# Minibinder variants against a Bacteroides helix-turn-helix transcriptional regulator

The target was a helix-turn-helix transcriptional regulator from Bacteroides, or possibly one domain of it.

Target sequence: MHDIVTQRLNQFLVEKNITYKELSGMILMSETSLCRKLTGSRSLDLHTLISIVACLPDVSSEWLLRGKGRVCNSSSSISSDVLVEELKMENNLLKRKIQVLQELLEFKMEKIRAENGNIKK

Starting binder sequence: SETPAEAQARRNRVLDVAEAQLFEIQAALREFRRQIQRGEREFEREVAEGGHSERRKRRLRRENARAFNFMFRTVRESLEAAERSLALIAALRN

Modelled complex:
Amino acid sequence: MHDIVTQRLNQFLVEKNITYKELSGMILMSETSLCRKLTGSRSLDLHTLISIVACLPDVSSEWLLRGKGRVCNSSSSISSDVLVEELKMENNLLKRKIQVLQELLEFKMEKIRAENGNIKK
Amino acid sequence: SETPAEAQARRNRVLDVAEAQLFEIQAALREFRRQIQRGEREFEREVAEGGHSERRKRRLRRENARAFNFMFRTVRESLEAAERSLALIAALRN
Repeated sequence: MHDIVTQRLNQFLVEKNITYKELSGMILMSETSLCRKLTGSRSLDLHTLISIVACLPDVSSEWLLRGKGRVCNSSSSISSDVLVEELKMENNLLKRKIQVLQELLEFKMEKIRAENGNIKK
Repeated sequence: SETPAEAQARRNRVLDVAEAQLFEIQAALREFRRQIQRGEREFEREVAEGGHSERRKRRLRRENARAFNFMFRTVRESLEAAERSLALIAALRN
């Protein structure tokens, strides 16, 4: 099962007679990896979607993402500003993951040291 | 009102900050990976020297192997995510 964005992308590829092999070559991705993402075996990640849209400037990002407007347009409609904000949010998430990992490591080391202190007596 | 060139310049300034943050994040992740490795060696030393029964040693090792494996996996996945974000930044600059 595909999400709706993947379904629309596949519809556009069929209408333009673009094969997965041709598209994988345009975005410098293995055909197998691209096929899994476009058939629903794996999620279509944001970087792959951006690469595809960058190589297919005729597809309307508003139609692709929202289902509105024409299938084709004269310019990309995925807002670079939105993608920049997503990058900033991802950076913050990575920082929080580091903090959680540091706390987990410290907790584990404190626990075993405390247990050894009790037994050595 | 904002020209395409002005929009790209504005985006590039924000992308520069994000890129610098990603380099710091990568450095922090690599240093934390070294900390996990040191912690793993210290954990094993404490278990061996702690006077625990063999049954308790096995339990401690099993439980903490899962935690160390989780930490290593999360670092690996986070480094991969940082690399993907750097590639996206490069694409957005053009």

All structures and effects on binding below are a prediction model's presumably reasonable guesses, and none was measured.

## 1. I25→V

I25→V, in the binder's first helix, was predicted to diminish binding relative to the starting design. Isoleucine had rested against target N91, L94 and K95, while valine, one carbon shorter, reached only the last two. Binder R11 also lost target V84, and binder A18 lost its backbone hydrogen bond to target N91. The smaller side chain probably underfilled the site. The starting design remained the current lead.

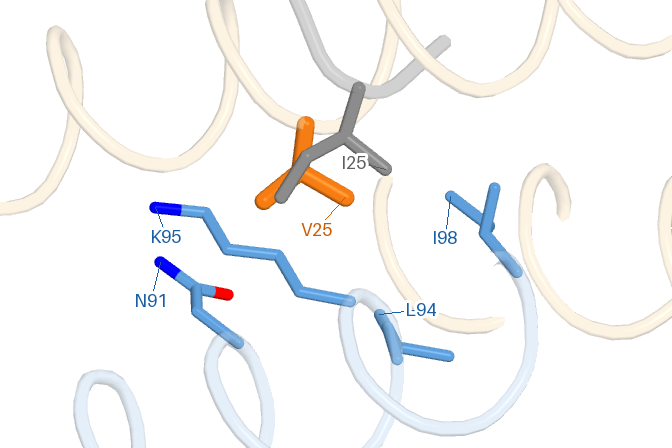
I25→V beside target N91, L94, K95 and I98, with the old side chain in gray, the new one in orange and target residues in blue. These views use one predicted model apiece and draw its polar contacts as dashes; some don't hold up in repeat predictions, and the text doesn't count them.

## 2. R56→Y

Predicted affinity held steady with R56→Y, in the second helix. Arginine had formed a salt bridge with target E115, which tyrosine only grazed, and binder L60 lost contact with target I112. The salt bridge therefore seemed dispensable. The mutation was not kept.

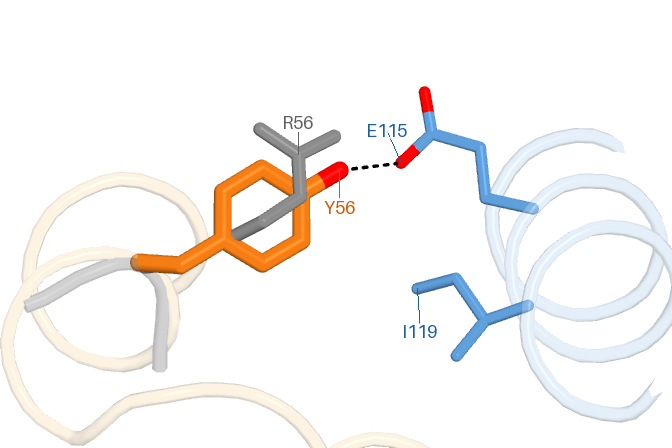
R56→Y with target E115 and I119.

## 3. I25→N

The I25→N mutant came out behind the current lead in the prediction. Asparagine still met target L94 and K95, and it hydrogen-bonded to the side chain and backbone of target N91. Binder L29 gained target L94, while binder R11 again lost target V84. The new bonds may not have repaid the cost of removing water from an amide. Together with the valine result, this suggested a need for both size and hydrophobicity, and I25 stayed.

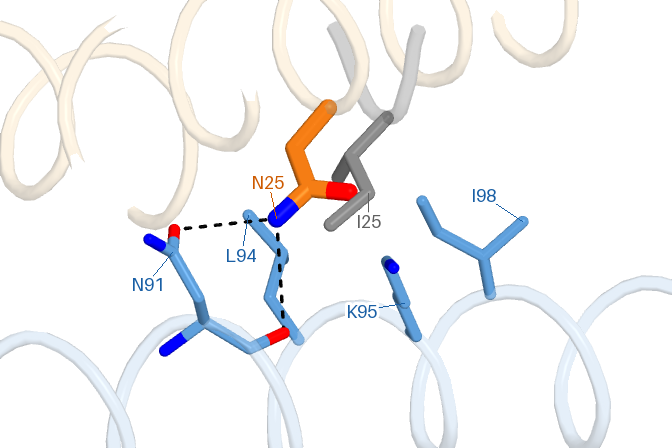
I25→N among target N91, L94, K95 and I98.

## 4. E42→R and S78→V

Combining E42→R in the first helix with S78→V in the second made the design less likely to bind, by the model. Position 42 kept its contact with target M109, but a salt bridge to target R113 gave way to two neighboring positive charges. V78 settled against target L94 and K97, which serine had hardly reached. Binder Q21 and I25 gained target K95 and I98, respectively, and binder L60 lost target I112. Repulsion was a plausible cause, though neither mutation was tested alone. Both were dropped.

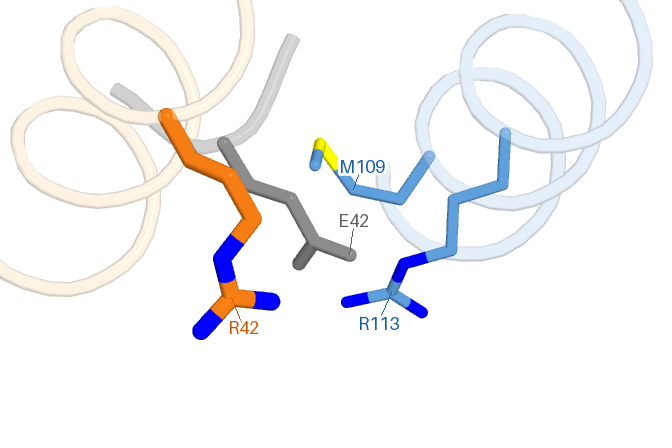
E42→R with target M109 and R113.

## 5. L29→S

With L29→S, midway along the first helix, predicted affinity fell. Leucine had made a hydrophobic contact with target I98 that the small, polar serine all but abandoned. On the second helix, binder F70 lost target L104 and binder M71 lost target L101, although binder A81 gained target L94. The leucine may thus have helped seat both helices, and it was retained.

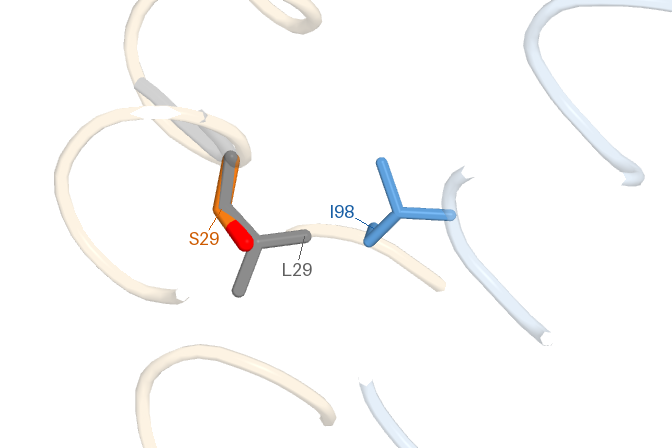
L29→S near target I98, with the old binder laid onto the new pose.

## 6. E46→M and G50→S

E46→M, late in the first helix, and G50→S, in the following loop, were together predicted to boost binding. E46 had hydrogen-bonded to target N116 through its side chain and backbone, whereas methionine lay against target I112 and N116. G50 had skimmed target N116 and I119, and serine found no lasting partner. Binder H52 lost its hydrogen bond to target N116, and binder L60 lost target I112. Nonpolar cover from M46 may have outweighed these losses, but its share could not be isolated. This mutant became the current lead.

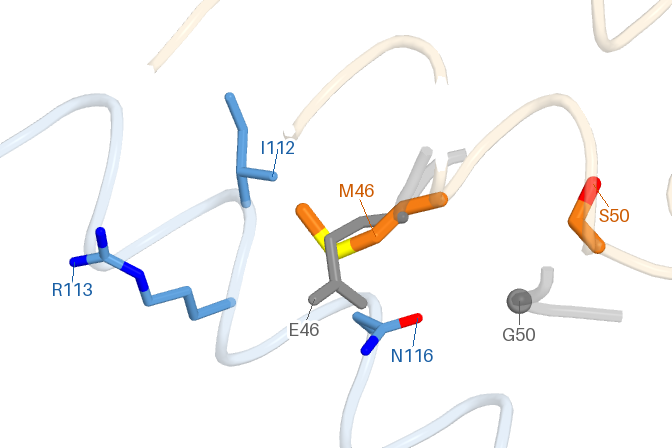
E46→M and G50→S with target I112, R113 and N116.

## 7. A18→G and E49→L

The first-helix pair A18→G and E49→L came out level with the current lead in the prediction. Glycine preserved the backbone hydrogen bond to target N91, which needs no side chain. At position 49, a salt bridge to target K120 was exchanged for a faint contact with target I119. Either both changes mattered little or they offset each other. Neither was carried forward.

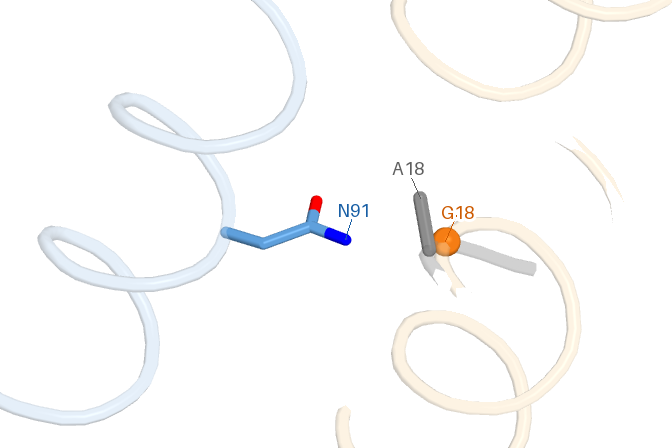
A18→G beside target N91.

## 8. R10→Y and E42→Q

The mutant carrying R10→Y and E42→Q, toward opposite ends of the first helix, was expected to be a weaker binder. Tyrosine gave up the salt bridge to target D81 and made no stable contact in return. Glutamine stayed against target M109 but lacked the charge to pair with target R113. Lost charge pairing was a likely explanation, although the cost could not be assigned to either site. The current lead was unchanged.

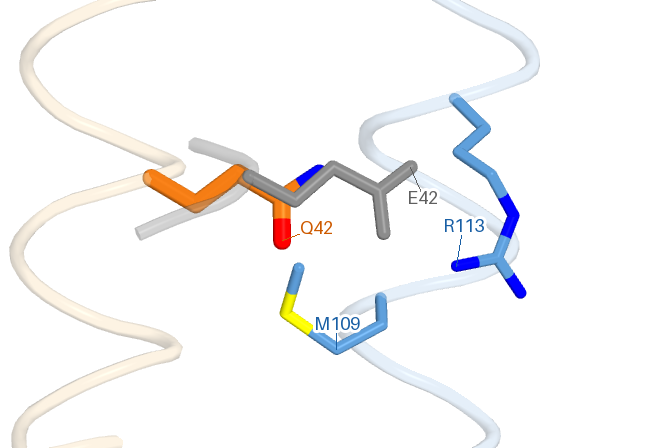
E42→Q with target M109 and R113.

## 9. A18→L

Predicted affinity rose with A18→L, in the first helix. Leucine kept the backbone hydrogen bond to target N91 and extended to target L87 and K88. Nearby, binder V14 lost target K88 and binder L15 lost target V84. The larger side chain probably filled space that alanine and glycine left open, against a leucine and the nonpolar stem of a lysine. L18 joined the current lead.

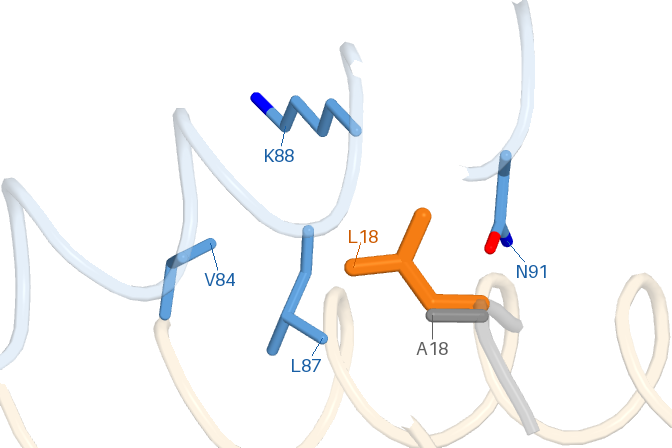
A18→L among target V84, L87, K88 and N91.

## 10. F43→G and M46→L

F43→G and M46→L, a turn apart on the first helix, came out ahead in the prediction. Phenylalanine had leaned on target I112, while glycine scarcely reached that residue or target M109. L46 kept target I112 and traded target N116 for R113. In the binder loop, S50 now met target N116, and H52 hydrogen-bonded to that residue and to the backbone of target E115.

Glycine usually destabilizes a helix, so the result was not an obvious one. Removing the ring or reshaping position 46 may have let the loop sit closer, but the mutations were not separated. Both entered the current lead.

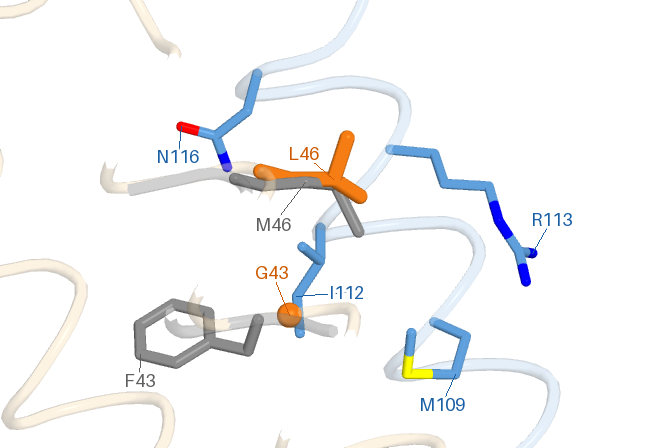
M46→L and F43→G with target M109, I112, R113 and N116.

## 11. F32→V and H52→N

Predicted binding was about the same after F32→V in the first helix and H52→N in the loop. Valine held target L101 and Q102 but fell short of target L105. Asparagine kept the hydrogen bond to target N116 and lost the one to the backbone of target E115. Binder F68 also lost target M109. The contacts did not explain why these losses were tolerated, and the pair was set aside.

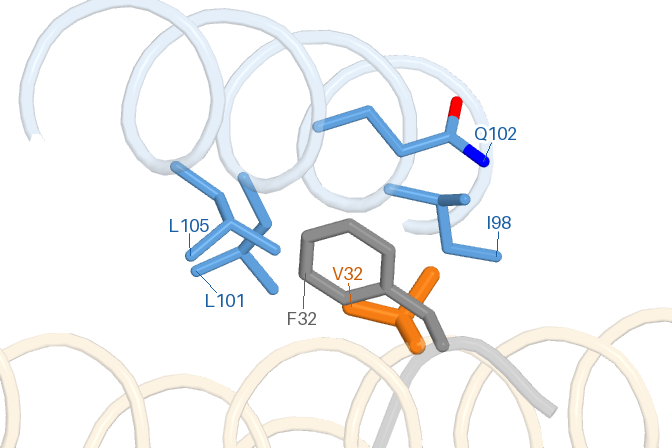
F32→V with target I98, L101, Q102 and L105.

## 12. A28→I

A28→I, in the first helix, left the design about as likely to bind, by the model. Isoleucine rested on target I98, which alanine had only brushed, while binder I25 gained target I98 and lost target N91. Since binder L29 already covered that isoleucine, more contact may have been redundant. A28 stayed.

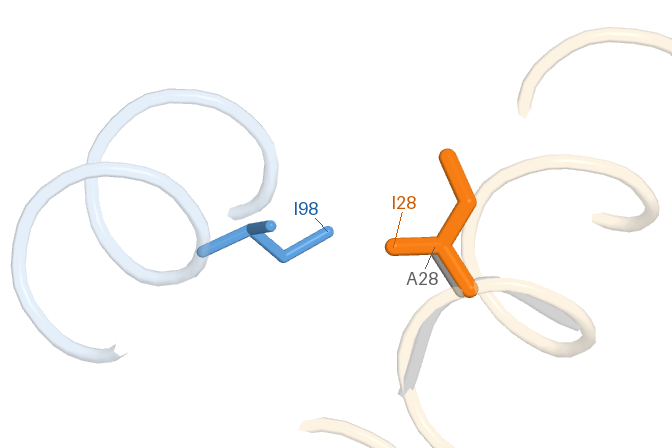
A28→I beside target I98.

## 13. Q21→E

Predicted affinity hardly moved with Q21→E, in the first helix. Glutamate kept the hydrogen bond to target N91 and added a salt bridge to target K95. Competition from water often makes such pairs worth little, which may have applied here. The current lead kept Q21.

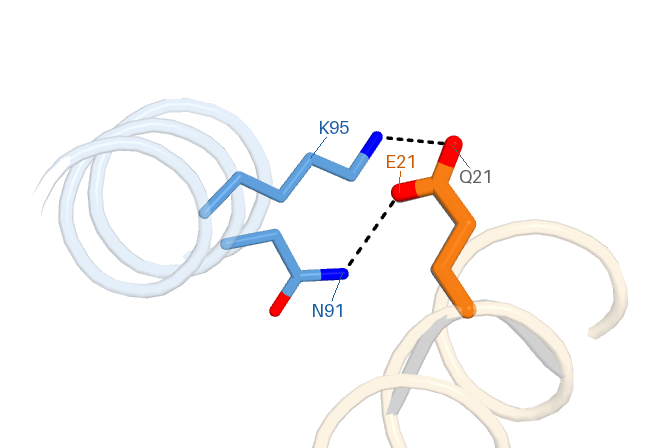
Q21→E with target N91 and K95, the old binder superimposed on the new pose.

## 14. I36→L and L88→I

Swapping isomers, with I36→L in the first helix and L88→I in the second, produced a tie in the prediction. L36 made fuller contact with target L105, and I88 met target L87 as leucine had. Binder F68 shifted from target M109 and I112 to L105, and binder F70 lost target L104. Hydrophobic contact seemed merely redistributed, and neither mutation was adopted.

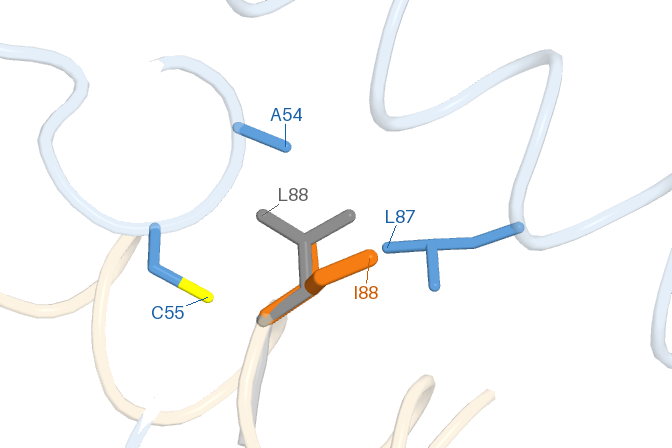
L88→I with target A54, C55 and L87, the old binder overlaid on the new pose.

## 15. G51→M and A81→V

With G51→M in the loop and A81→V in the second helix, the mutant was expected to be neither a stronger nor a weaker binder. Glycine had only grazed target I119, whereas methionine reached target K120. Valine turned a marginal contact with target L94 into fuller ones with target E90 and L94. These additions did not account for the flat result, and neither was kept.

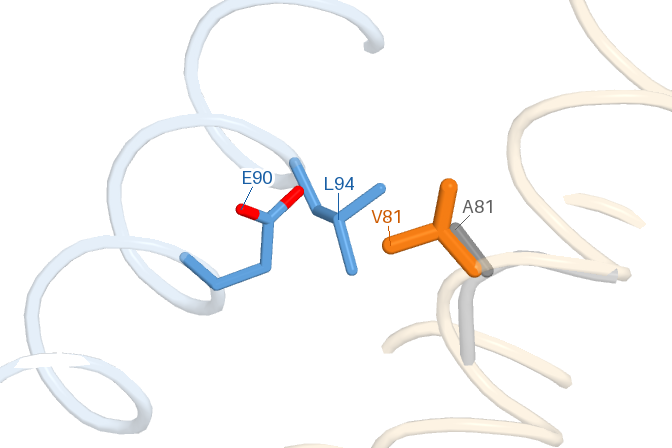
A81→V near target E90 and L94, with the old binder laid onto the new pose.

## 16. L60→K

L60→K, in the second helix, was predicted to leave binding essentially unchanged. Leucine had sat at the fringe of target E115 and N116. Lysine lay along target E115 and formed a salt bridge with it, but binder N64 lost its packing against target K108, possibly cancelling any gain. L60 was retained.

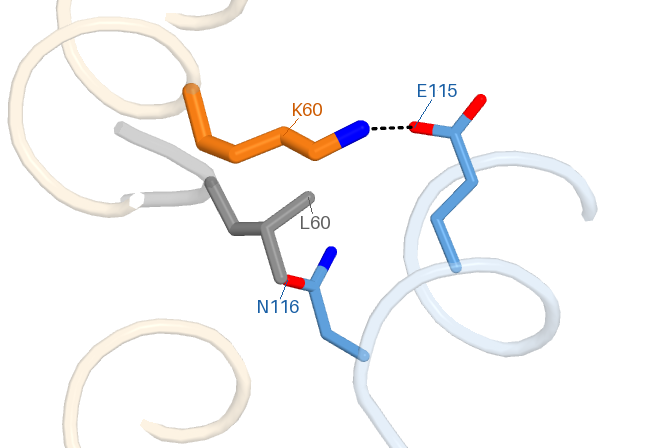
L60→K with target E115 and N116.

## 17. T74→I

The T74→I mutant ran even with the current lead in the prediction. Both side chains reached target L101 from the second helix. Threonine's methyl group may already have supplied what this contact needed, and T74 stayed.

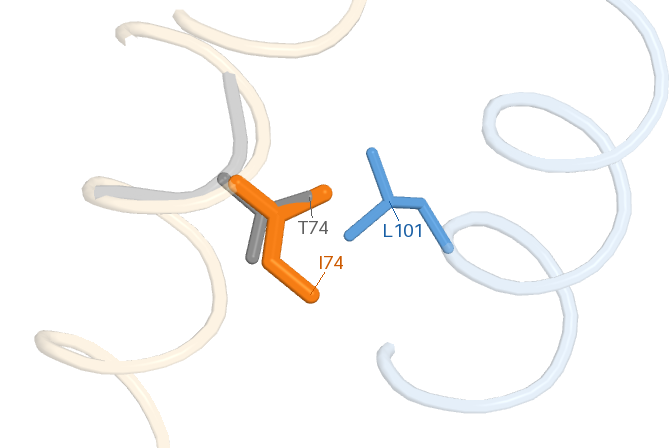
T74→I beside target L101, with the old binder superimposed on the new pose.

## 18. G51→F and T74→I

Pairing G51→F with T74→I brought no clear change in predicted affinity. The loop phenylalanine lost glycine's slight contact with target I119 and found no consistent partner, while I74 again met target L101. Like methionine earlier, a bulky residue at position 51 appeared to offer little. Neither mutation was carried forward.

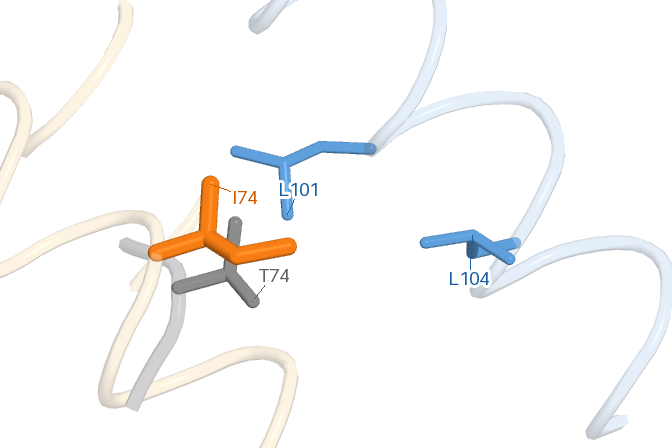
T74→I with target L101 and L104.

## The final design and what the target favors

The best design was mutant 10, which differed from the start by A18→L, F43→G, E46→L (by way of methionine) and G50→S. It came out far ahead of the starting design in the prediction, and its interface was modelled with confidence.

Final binder sequence: SETPAEAQARRNRVLDVLEAQLFEIQAALREFRRQIQRGEREGERLVAESGHSERRKRRLRRENARAFNFMFRTVRESLEAAERSLALIAALRN

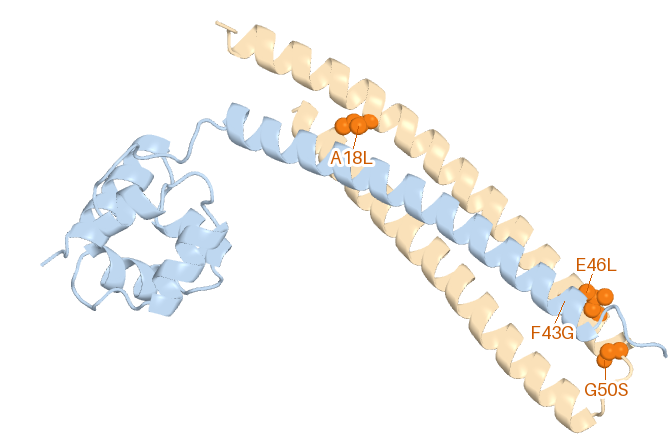
The whole final complex, with the target in pale blue, the binder in pale orange and side chains that differ from the start as orange spheres.

The predictions favored two binder helices covering a long, largely hydrophobic stripe of the target, from about V84 to I112. The clearest preferences were for sizeable aliphatic side chains: binder L18 against target L87 and K88, binder I25 against target N91, L94 and K95, and binder L29 against target I98. Binder F32, F70, M71 and T74 continued that cover over target L101, L104 and L105.

Near the loop, the predictions favored a nonpolar residue at binder position 46 facing target I112, best as leucine alongside G43 and S50, although these were only tested in combinations. They also appeared to favor a positive residue at binder position 10, opposite target D81, and glutamate at 42, near target R113. That evidence came from double mutants, and the final model lacked the E42 salt bridge.

The predictions argued against smaller or polar residues at binder positions 25 and 29, and probably against a positive charge beside target R113. New salt bridges from binder positions 21 and 60, and extra bulk at 28, 51, 74 and 81, brought no predicted advantage.